# Antibody replacements against a Hortaea werneckii heterokaryon incompatibility domain-containing protein

Target sequence: MDLAQNRDGTVQKLWPLDRGSIWKPLDKEKREIRILLLQPSEEEDDALYADLEVVSLDSKPEYKAISYVWGDASDTTVMFLNGGRAIEITRSLATALRRFRDSKVFVALWADAVCINQADLQERADQVRIMGKIFAAAVQVNVWLGRLSDRGWYEPFHNFYKATDMPPTEEILQRLEFFF

Starting antibody Fv, VH and VL: VH: EVQLQESGPSLVKPSQTLSLTCSVTGDPRDDLPYSWIRKFPGNKLEYMGYINDKGNTRYHPSLKSRISITRDTSKNQYYLQLNSVTTEDTATYYCASGELDVWGAGTTVTVSS VL: DIVLTQSPATLSVTPGDSVSLSCRASQSIRFFFHWYQQKSHESPRLLIKYTKYRESGIPSRFSGSGSGTDFTLSINSVETEDFGMYFCQQSDEFPPTFGGGTKLEIK

In silico complex, binder last:
């Protein structure tokens, strides 16, 4: 199950100007995913720039996966992909990306809202089917918690499940890191 | 590195078809849409429409009955046709790439008998 | 279509002055708002995209702000190369629409 940002079209609304082919097709037979290469910035409030790179899970790519609650789907902002092509993302995701952005080097991340072409129903289904493997293959799963108001006994399981709508495996649990 | 240059007639008679070409050099950015925009005397800008990298078009509703935007990917050229022109179509015509971040130099077209 | 109303129509200033240009939309366009500069005998040049993000190569003296229906372009310490026309544009609904322009001219 996708995160709270489902197929209502918030990310996939018809843009007044076509932005071209941002999401290059994935080959599911090669177990391909997209990795978000987040451009560094020394100022936290600087614009978010990133590249999408197609890789095979079989190549053992190094990346950190982001687990976060999408928040209010109508509260959005912009980030820029592949040399400046705008996409609309939730403010929750934008805040998480700024938290994980390095000041000097590109960081390799996976976030379903950006790394999956949400308008392509077949790709979305294929990627959701392997999402557990994507999280398990990550070097770390960054769990974005937001406020520190209440953290119960099952916080790792609960927060991951709330963000991804799937129970974490033991492999995933071992990779979780918590951020706010 | 992408450069756009419009070309075509500078004078067109009323009721004729205006035909313009946008030639793309340097980095062609052929995975992005290309748009036509015109600027009337008096500095009013009007977005006319686009063609995307799959050949799909979208036109300003007021022009939809008489506009056609096409492309030739082998030549890196984009074309505007505007049928049944009147003097009110006198303007400077621009092509632009992507999200209107790169514009051509523009070509001025006068519609007059 | 969404109407963008720019004010003032003309600003006369001396180099070194700081100025603000206003653009108001007929309905909320959230942050889908952009600023262009067009100098005499040149094509439009994208300055600020999505309300506040400067395009590459645009000097830091240019800044954008606003949301919803009210948007502002600020130029801190105007330089001689800044004189010309400024247009706002919305990209929230098709067709994209432009404002009527503000002329920035030397006093």
């Amino acid at each position: 199950m996708d995160l709270a940002q489902n197929r209502d079209g918030t990310v996939q609304k018809l843009w007044p100007l076509d932005r071209g082919s941002i999401w290059k097709p994935l080959d599911k037979e090669k177990r391909e995913i997209r990795i978000l290469l987040l451009q560094p910035s020394e100022e936290e409030d600087d614009a978010l720039y990133a590249d999408l790179e197609v890789v095979s899970l079989d190549s053992k790519p190094e990346y950190k996966a982001i687990s976060y609650v999408w928040g209010d789907a109508s509260d959005t902002t912009v980030m820029f992909l592949n040399g400046g092509r705008a996409i609309e993302i939730t403010r929750s995701l934008a805040t998480a990306l700024r938290r994980f952005r390095d000041s000097k080097v590109f960081v390799a991340l996976w976030a379903d809202a950006v790394c999956i072409n949400q308008a392509d129903l077949q790709e979305r289904a294929d990627q959701v089917r392997i999402m557990g493997k994507i999280f398990a293959a990550a070097v770390q799963v960054n769990v974005w918690l937001g406020r520190l108001s209440d953290r119960g006994w099952y916080e790792p399981f609960h927060n991951f499940y709330k963000a991804t709508d799937m129970p974490p495996t033991e492999e995933i649990l071992q990779r979780l890191e918590f951020f706010f | 590195e992408v450069q756009l240059q419009e070309s075509g007639p500078s004078l067109v008679k009323p009721s004729q078809t205006l035909s313009l070409t946008c030639s793309v050099t340097g980095d062609p950015r052929d995975d992005l849409p290309y748009s036509w925009i015109r600027k009337f005397p008096g500095n009013k800008l009007e977005y006319m429409g686009y063609i995307n990298d799959k050949g799909n078009t979208r036109y300003h509703p007021s022009l939809k009955s008489r506009i056609s935007i096409t492309r030739d990917t082998s030549k890196n050229q984009y074309y505007l046709q505007l049928n049944s022109v009147t003097t009110e179509d006198t303007a400077t015509y621009y092509c632009a790439s992507g999200e209107l971040d790169v514009w051509g130099a523009g070509t001025t077209v006068t519609v007059s008998s | 279509d969404i109407v963008l109303t720019q004010s003032p129509a003309t600003l006369s200033v001396t180099p070194g002055d700081s100025v603000s240009l206003s653009c108001r939309a007929s309905q909320s366009i959230r942050f889908f708002f952009h600023w262009y500069q067009q100098k005499s005998h040149e094509s439009p040049r994208l300055l600020i995209k999505y309300t506040k993000y400067r395009e590459s190569g645009i000097p830091s003296r240019f800044s954008g702000s606003g949301s919803g229906t009210d948007f502002t372009l600020s130029i801190n310490s105007v330089e001689t190369e800044d004189f010309g026309m400024y247009f706002c544009q919305q990209s929230d609904e098709f067709p994209p629409t432009f404002g009527g322009g503000t002329k920035l001219e030397i006093k």

In the starting model, VH faced a target loop containing L17, D18 and S21, along with R85 on a strand. VL covered the strand residues T76 to F80, A86 and E88, and nearby loop residues including W15 and A47.

Every structure and binding effect here came from computation, with no experiment behind it. Numbering runs sequentially along each chain, without an antibody numbering scheme. Binder residues are marked VH or VL, and unmarked residues belong to the target. A script chose the replacements, and each trial was compared with the parent sequence, meaning the best design up to then.

## Trial 1: VH 29, VH 58 and VL 31

Once R to Y at VH positions 29 and 58 and F to Y at VL position 31 were adopted, the binder was predicted to hold the target more tightly.

In CDR-L1, VL F31 had rested against T76 and T77. Tyrosine kept those contacts, reached V78, and hydrogen-bonded to T76, E88 and the T77 backbone. A ring with a hydroxyl plausibly suited this partly polar surface. In CDR-H2, VH R58 had only grazed L14, W15 and P16, whereas tyrosine settled against L14. VH position 29, in CDR-H1, had no lasting contact before or after.

The pose also shifted, with VH Y47 and VH Y50 trading L17 for W15. No single replacement could be credited, and all three entered the parent sequence.

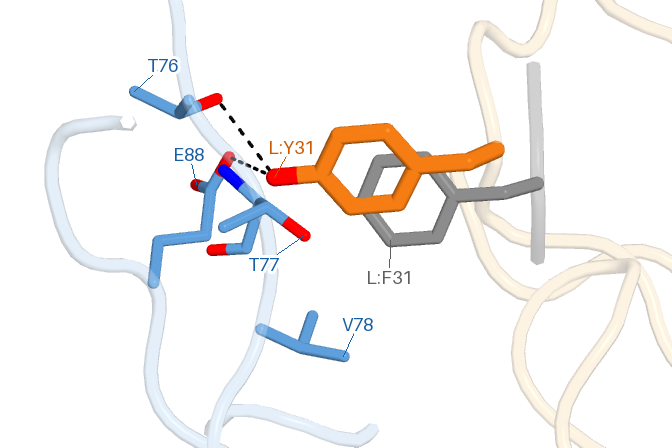
F to Y at VL position 31 beside T76, T77, V78 and E88, with the old side chain gray, the new one orange and target residues blue. These views use one predicted model apiece and draw its polar contacts as dashes; the text counts only contacts that most of the models share.

## Trial 2: VL 49 and VL 53

With K to R at VL position 49 and Y to W at VL position 53 applied, predicted binding was reduced.

The framework residue VL K49 had hydrogen-bonded to target Y49 and leaned on F80. Arginine kept F80 but bonded to the G84 backbone instead. In CDR-L2, VL Y53 had covered A47, V78 and F80, and tryptophan lost V78. The pose moved and VH gained contacts with D18 and K13, but the bulkier pair may have fitted less well around F80. Neither replacement was kept.

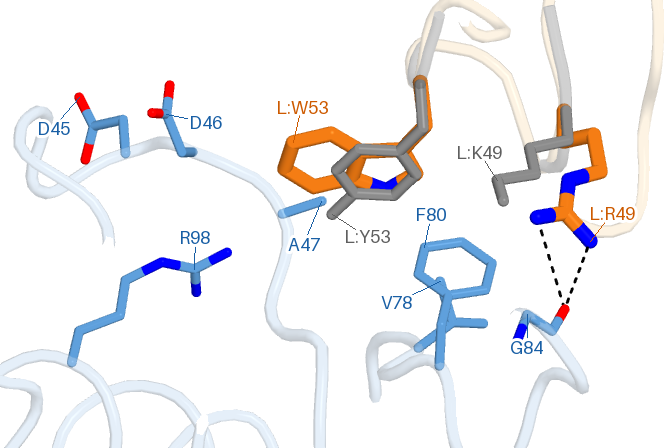
Y to W at VL position 53 and K to R at VL position 49, with A47, V78, F80 and G84.

## Trial 3: VH 32

When L to R at VH position 32 was introduced, the computed verdict for binding was essentially no change.

This CDR-H1 leucine had lain against R85, while arginine only brushed N82, G83 and R85. Elsewhere, VH D30 gained a salt bridge with K24 and VH D53 a hydrogen bond to S21, perhaps offsetting the lost packing. The parent sequence kept leucine.

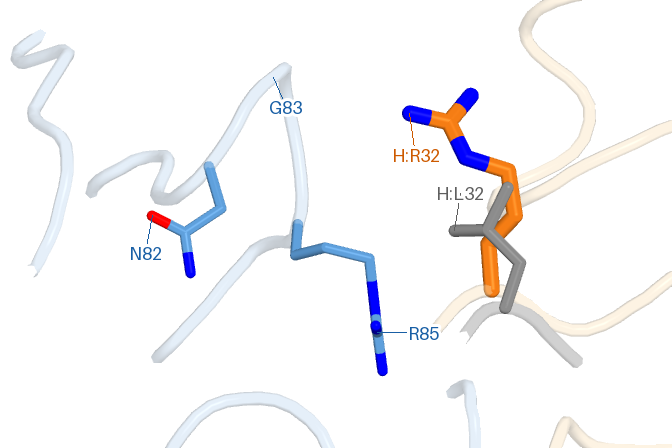
L to R at VH position 32, near N82, G83 and R85.

## Trial 4: VH 53, VH 99 and VL 92

The replacements were D to N at VH position 53, E to I at VH position 99 and D to Q at VL position 92. The predicted hold on the target was far looser.

The variant could not be placed reliably, so only the old contacts were known. VH D53 had touched S21, VH E99 in CDR-H3 had contacted P16 and hydrogen-bonded to the A86 backbone, and VL D92 in CDR-L3 had formed a salt bridge with K13. Removing three negative charges near K13 and R85 may have been costly, though their effects could not be separated. The set was discarded.

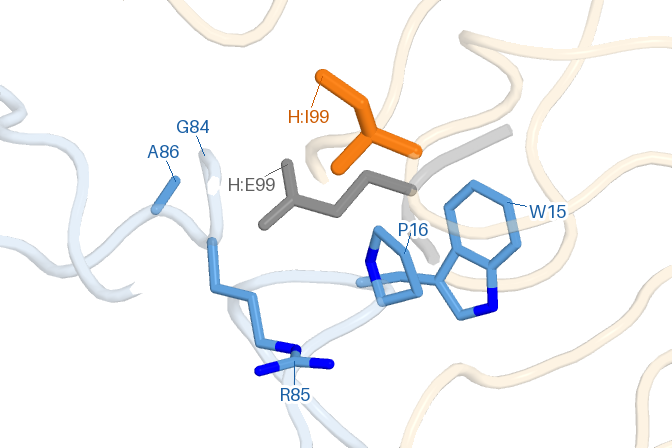
E to I at VH position 99, with P16, R85 and A86.

## Trial 5: VH 33 and VL 53

After P to Q at VH position 33 and Y to Q at VL position 53, the modelled interface was much less stable.

No dependable binding geometry emerged. VH P33 had made only glancing contact with R85, while VL Y53 had covered A47, V78 and F80. Glutamine offers no ring for that nonpolar patch, a plausible cause, although losing proline could also have altered CDR-H1. Both were dropped.

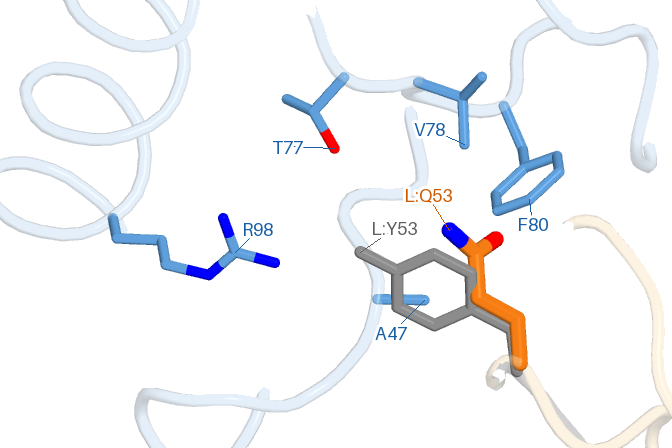
Y to Q at VL position 53, laid onto the parent's pose, with A47, V78 and F80.

## Trial 6: VH 33 and VH 54

Predicted binding after P to R at VH position 33 and K to Y at VH position 54 was stronger.

Where proline had hardly reached R85, VH R33 lay against it. Arginines can stack their flat ends despite their like charges, and nearby VH D53 may have eased the repulsion. In CDR-H2, VH K54 had skimmed G20, and tyrosine only skimmed G20 and S21.

The pose shifted, bringing VH Y29 against N82 and G83 and giving VH D53 a hydrogen bond to S21, while VH E99 left P16. The gain may have owed something to this resettling. Both replacements joined the parent sequence.

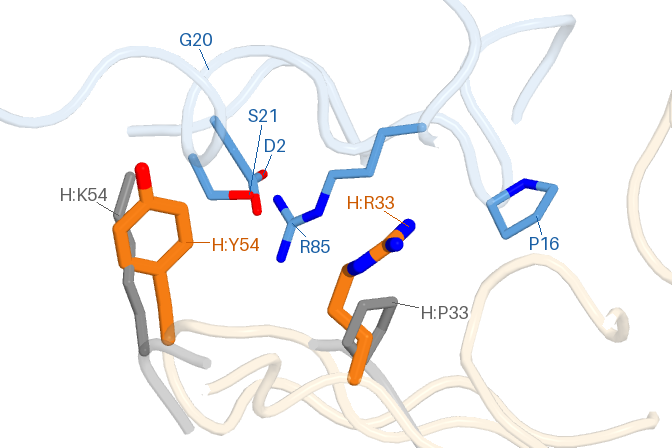
K to Y at VH position 54 and P to R at VH position 33, with G20, S21 and R85.

## Trial 7: VH 31 and VH 54

Once D to S at VH position 31 and Y to R at VH position 54 were in place, the binder was expected to bind more loosely.

Direct contacts changed little: VH position 31 remained at the fringe of R85, and VH position 54 at the fringe of G20 and S21. However, VH R33 and VH D53 both lost their interactions with R85, despite new contacts from VH D30 and VH L32. Removing an acid and adding a base may have made this region less welcoming to R85. The parent sequence stood.

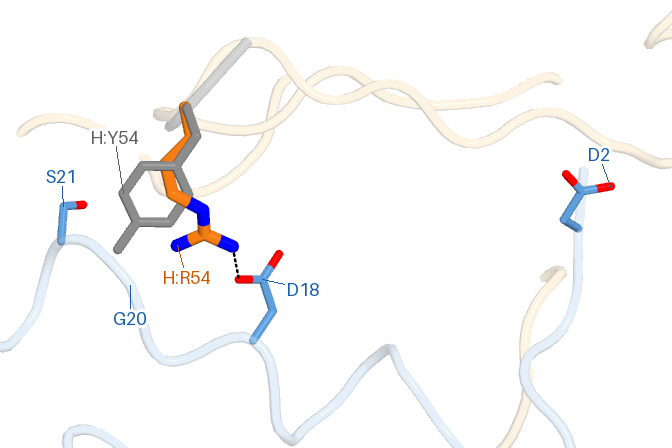
Y to R at VH position 54, near D18, G20 and S21.

## Trial 8: VL 53 and VL 91

With Y to R at VL position 53 and S to M at VL position 91 applied, predicted binding was greatly reduced.

The model found no convincing arrangement. Arginine put a charge where tyrosine had covered A47, V78 and F80, close to the target's own R98. VL S91 in CDR-L3 had lightly touched W15 and P16, where methionine might have been crowded. Either could have contributed, and neither was retained.

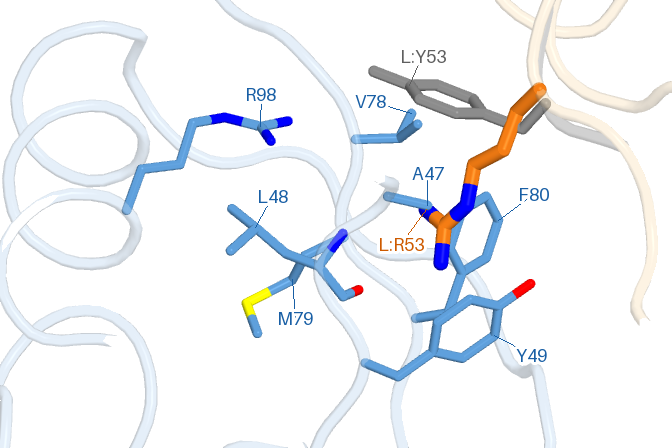
Y to R at VL position 53, laid onto the parent's pose, with A47, V78, F80 and R98.

## Trial 9: VH 53

When D to Q at VH position 53 was introduced, the computed verdict was impaired binding.

The CDR-H2 aspartate had touched and hydrogen-bonded to S21 while forming a salt bridge with R85. Glutamine preserved the S21 interactions but lost the bridge. As a lone replacement, it suggested fairly directly that the negative charge mattered, although glutamine is also longer. Aspartate stayed.

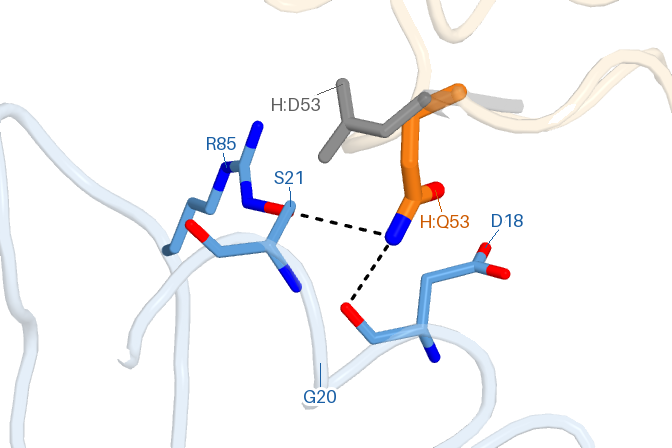
D to Q at VH position 53, with S21 and R85.

## Trial 10: VH 52 and VL 53

The replacements were N to D at VH position 52 and Y to R at VL position 53. The predicted grip on the target was much looser.

The variant's placement was uncertain. VH N52 in CDR-H2 had nestled against D18 and hydrogen-bonded to it. Aspartate would lack the amide donor and probably repel D18. The VL ring over A47, V78 and F80 was also gone, so the cause remained ambiguous. Both were rejected.

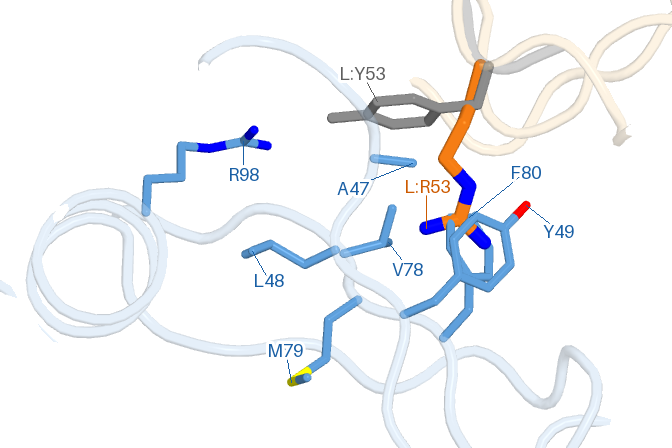
Y to R at VL position 53, overlaid on the parent's pose, near A47, Y49, V78 and F80.

## Trial 11: VH 33, VH 58 and VL 50

After R to N at VH position 33, Y to F at VH position 58 and Y to W at VL position 50, the modelled interface was far less stable.

VH N33 gave up arginine's contact with R85 and only grazed D18. VH Y58 had touched A4 in the parent, while phenylalanine found no consistent partner. In CDR-L2, VL W50 met V78, F80 and A86 just as tyrosine had. The VH losses may have contributed, but the contacts did not fully explain so large a drop. None was carried forward.

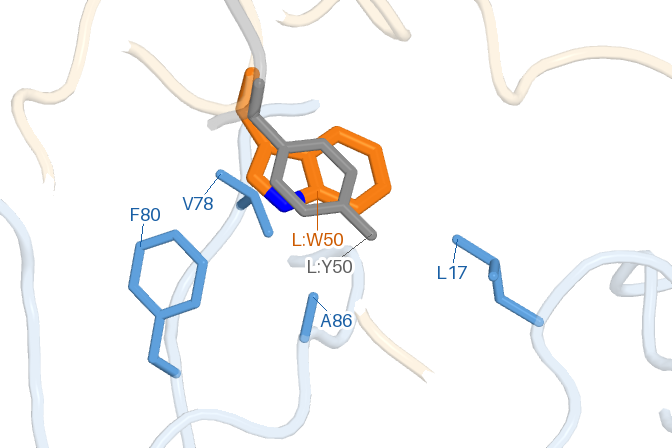
Y to W at VL position 50, with L17, V78, F80 and A86.

## Trial 12: VH 52, VH 58 and VL 53

Predicted binding after N to G at VH position 52, Y to V at VH position 58 and Y to R at VL position 53 was much weaker.

No trustworthy complex was obtained. Glycine removed the side chain that had bonded to D18, valine replaced the ring touching A4, and arginine again displaced the ring over A47, V78 and F80. The outcome therefore said little about valine itself. The parent sequence was unchanged.

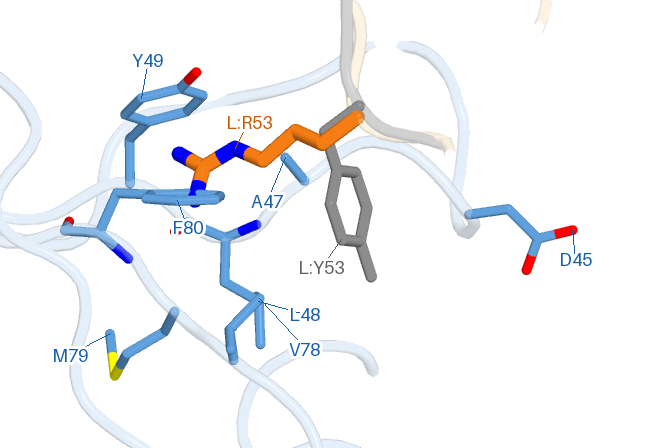
Y to R at VL position 53, superimposed on the parent's pose, with A47, L48, V78 and F80.

## Trial 13: VH 58

Once Y to I at VH position 58 was adopted, the binder was predicted to bind more tightly.

Tyrosine had touched A4, whereas isoleucine lay against D2. Nearby, VH Y50 gained contact with D18, and VH D53 reached G20 and hydrogen-bonded to the S21 backbone. A nonpolar side chain beside an aspartate explained little by itself, so the benefit may have come from CDR-H2 sitting better on the D18 to S21 loop. Isoleucine entered the parent sequence.

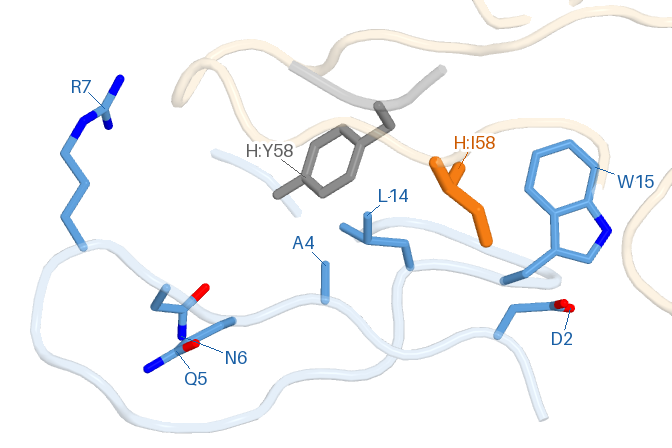
Y to I at VH position 58, with D2, A4, N6 and L14.

## Trial 14: VH 52 and VH 99

With N to S at VH position 52 and E to R at VH position 99 applied, predicted binding was sharply reduced.

The binder had no well-defined position. Serine may have been too short to reproduce asparagine's bond to D18. VH E99 had lain against R85, so arginine would have added positive charge where R85 already met VH R33. The two effects could not be separated, and both replacements were dropped.

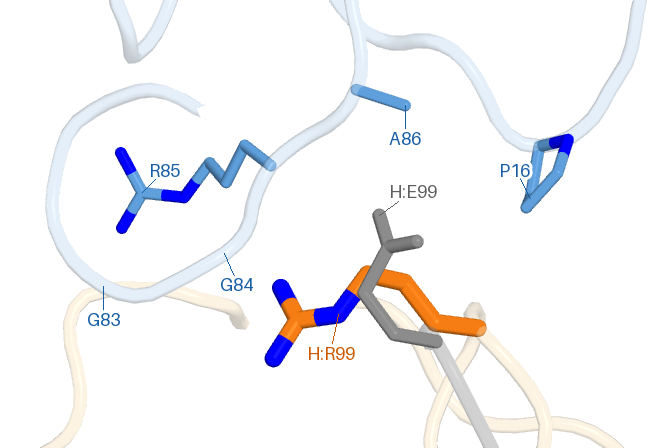
E to R at VH position 99, with G84, R85 and A86.

## Trial 15: VL 31 and VL 50

When Y to R at VL position 31 and Y to W at VL position 50 were introduced, the computed verdict was severely impaired binding.

The variant's contacts could not be established. VL Y31 had covered T76 to V78 and hydrogen-bonded to T76, E88 and the T76 and T77 backbone. Arginine might pair with E88 but would hardly reproduce that fit. VL Y50 had sat among L17, V78, F80 and A86, where tryptophan may have been too bulky. Neither was kept.

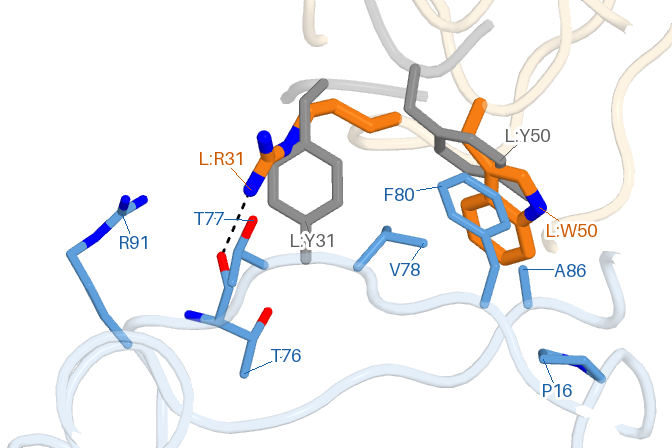
Y to R at VL position 31 and Y to W at VL position 50, with T76, T77, V78, F80 and A86.

## The final design

The best design came from trial 13: VH: EVQLQESGPSLVKPSQTLSLTCSVTGDPYDDLRYSWIRKFPGNKLEYMGYINDYGNTIYHPSLKSRISITRDTSKNQYYLQLNSVTTEDTATYYCASGELDVWGAGTTVTVSS VL: DIVLTQSPATLSVTPGDSVSLSCRASQSIRYFFHWYQQKSHESPRLLIKYTKYRESGIPSRFSGSGSGTDFTLSINSVETEDFGMYFCQQSDEFPPTFGGGTKLEIK

It differed from the start by VH Y29, VH R33, VH Y54, VH I58 and VL Y31. It was predicted to bind far better, with a confidently modelled interface.

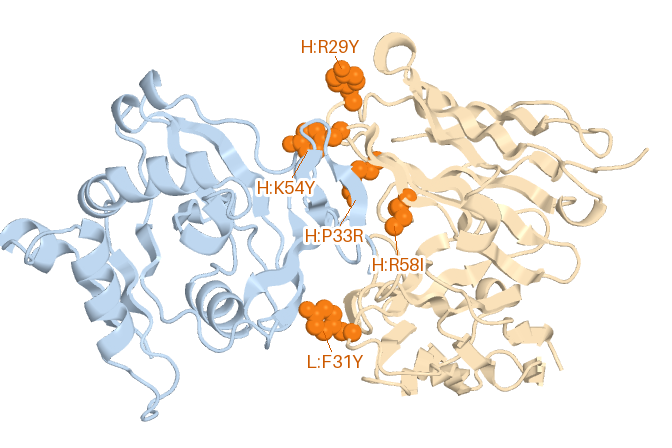
The whole final complex, with the target pale blue, the binder pale orange and the side chains that differ from the start as orange spheres.

## What this target wants from a binder

On VL, the predictions favored tyrosines along the T76 to F80 strand. VL Y31 combined ring packing with hydrogen bonds to T76 and E88. VL Y50 and VL Y53 covered the nonpolar patch around V78 and F80, with VL Y53 also bonding to R98 and VL K49 to target Y49. Every variant replacing these tyrosines fared worse, though always alongside other replacements. VL F94 and VL P96 supplied nonpolar contact with W15.

On VH, the predictions favored an amide at position 52 for D18, an aspartate at 53 for S21 and R85, and a tyrosine at 54 against G20 and S21. Around R85, VH R33 was accommodated in the company of VH D31, VH D53 and VH E99. Isoleucine was preferred to tyrosine at VH position 58. Only VH D53 and VH I58 were supported by single replacements.

The predictions argued against removing the acids around R85, giving up the amide facing D18, or exchanging the VL tyrosines for arginine, glutamine or tryptophan.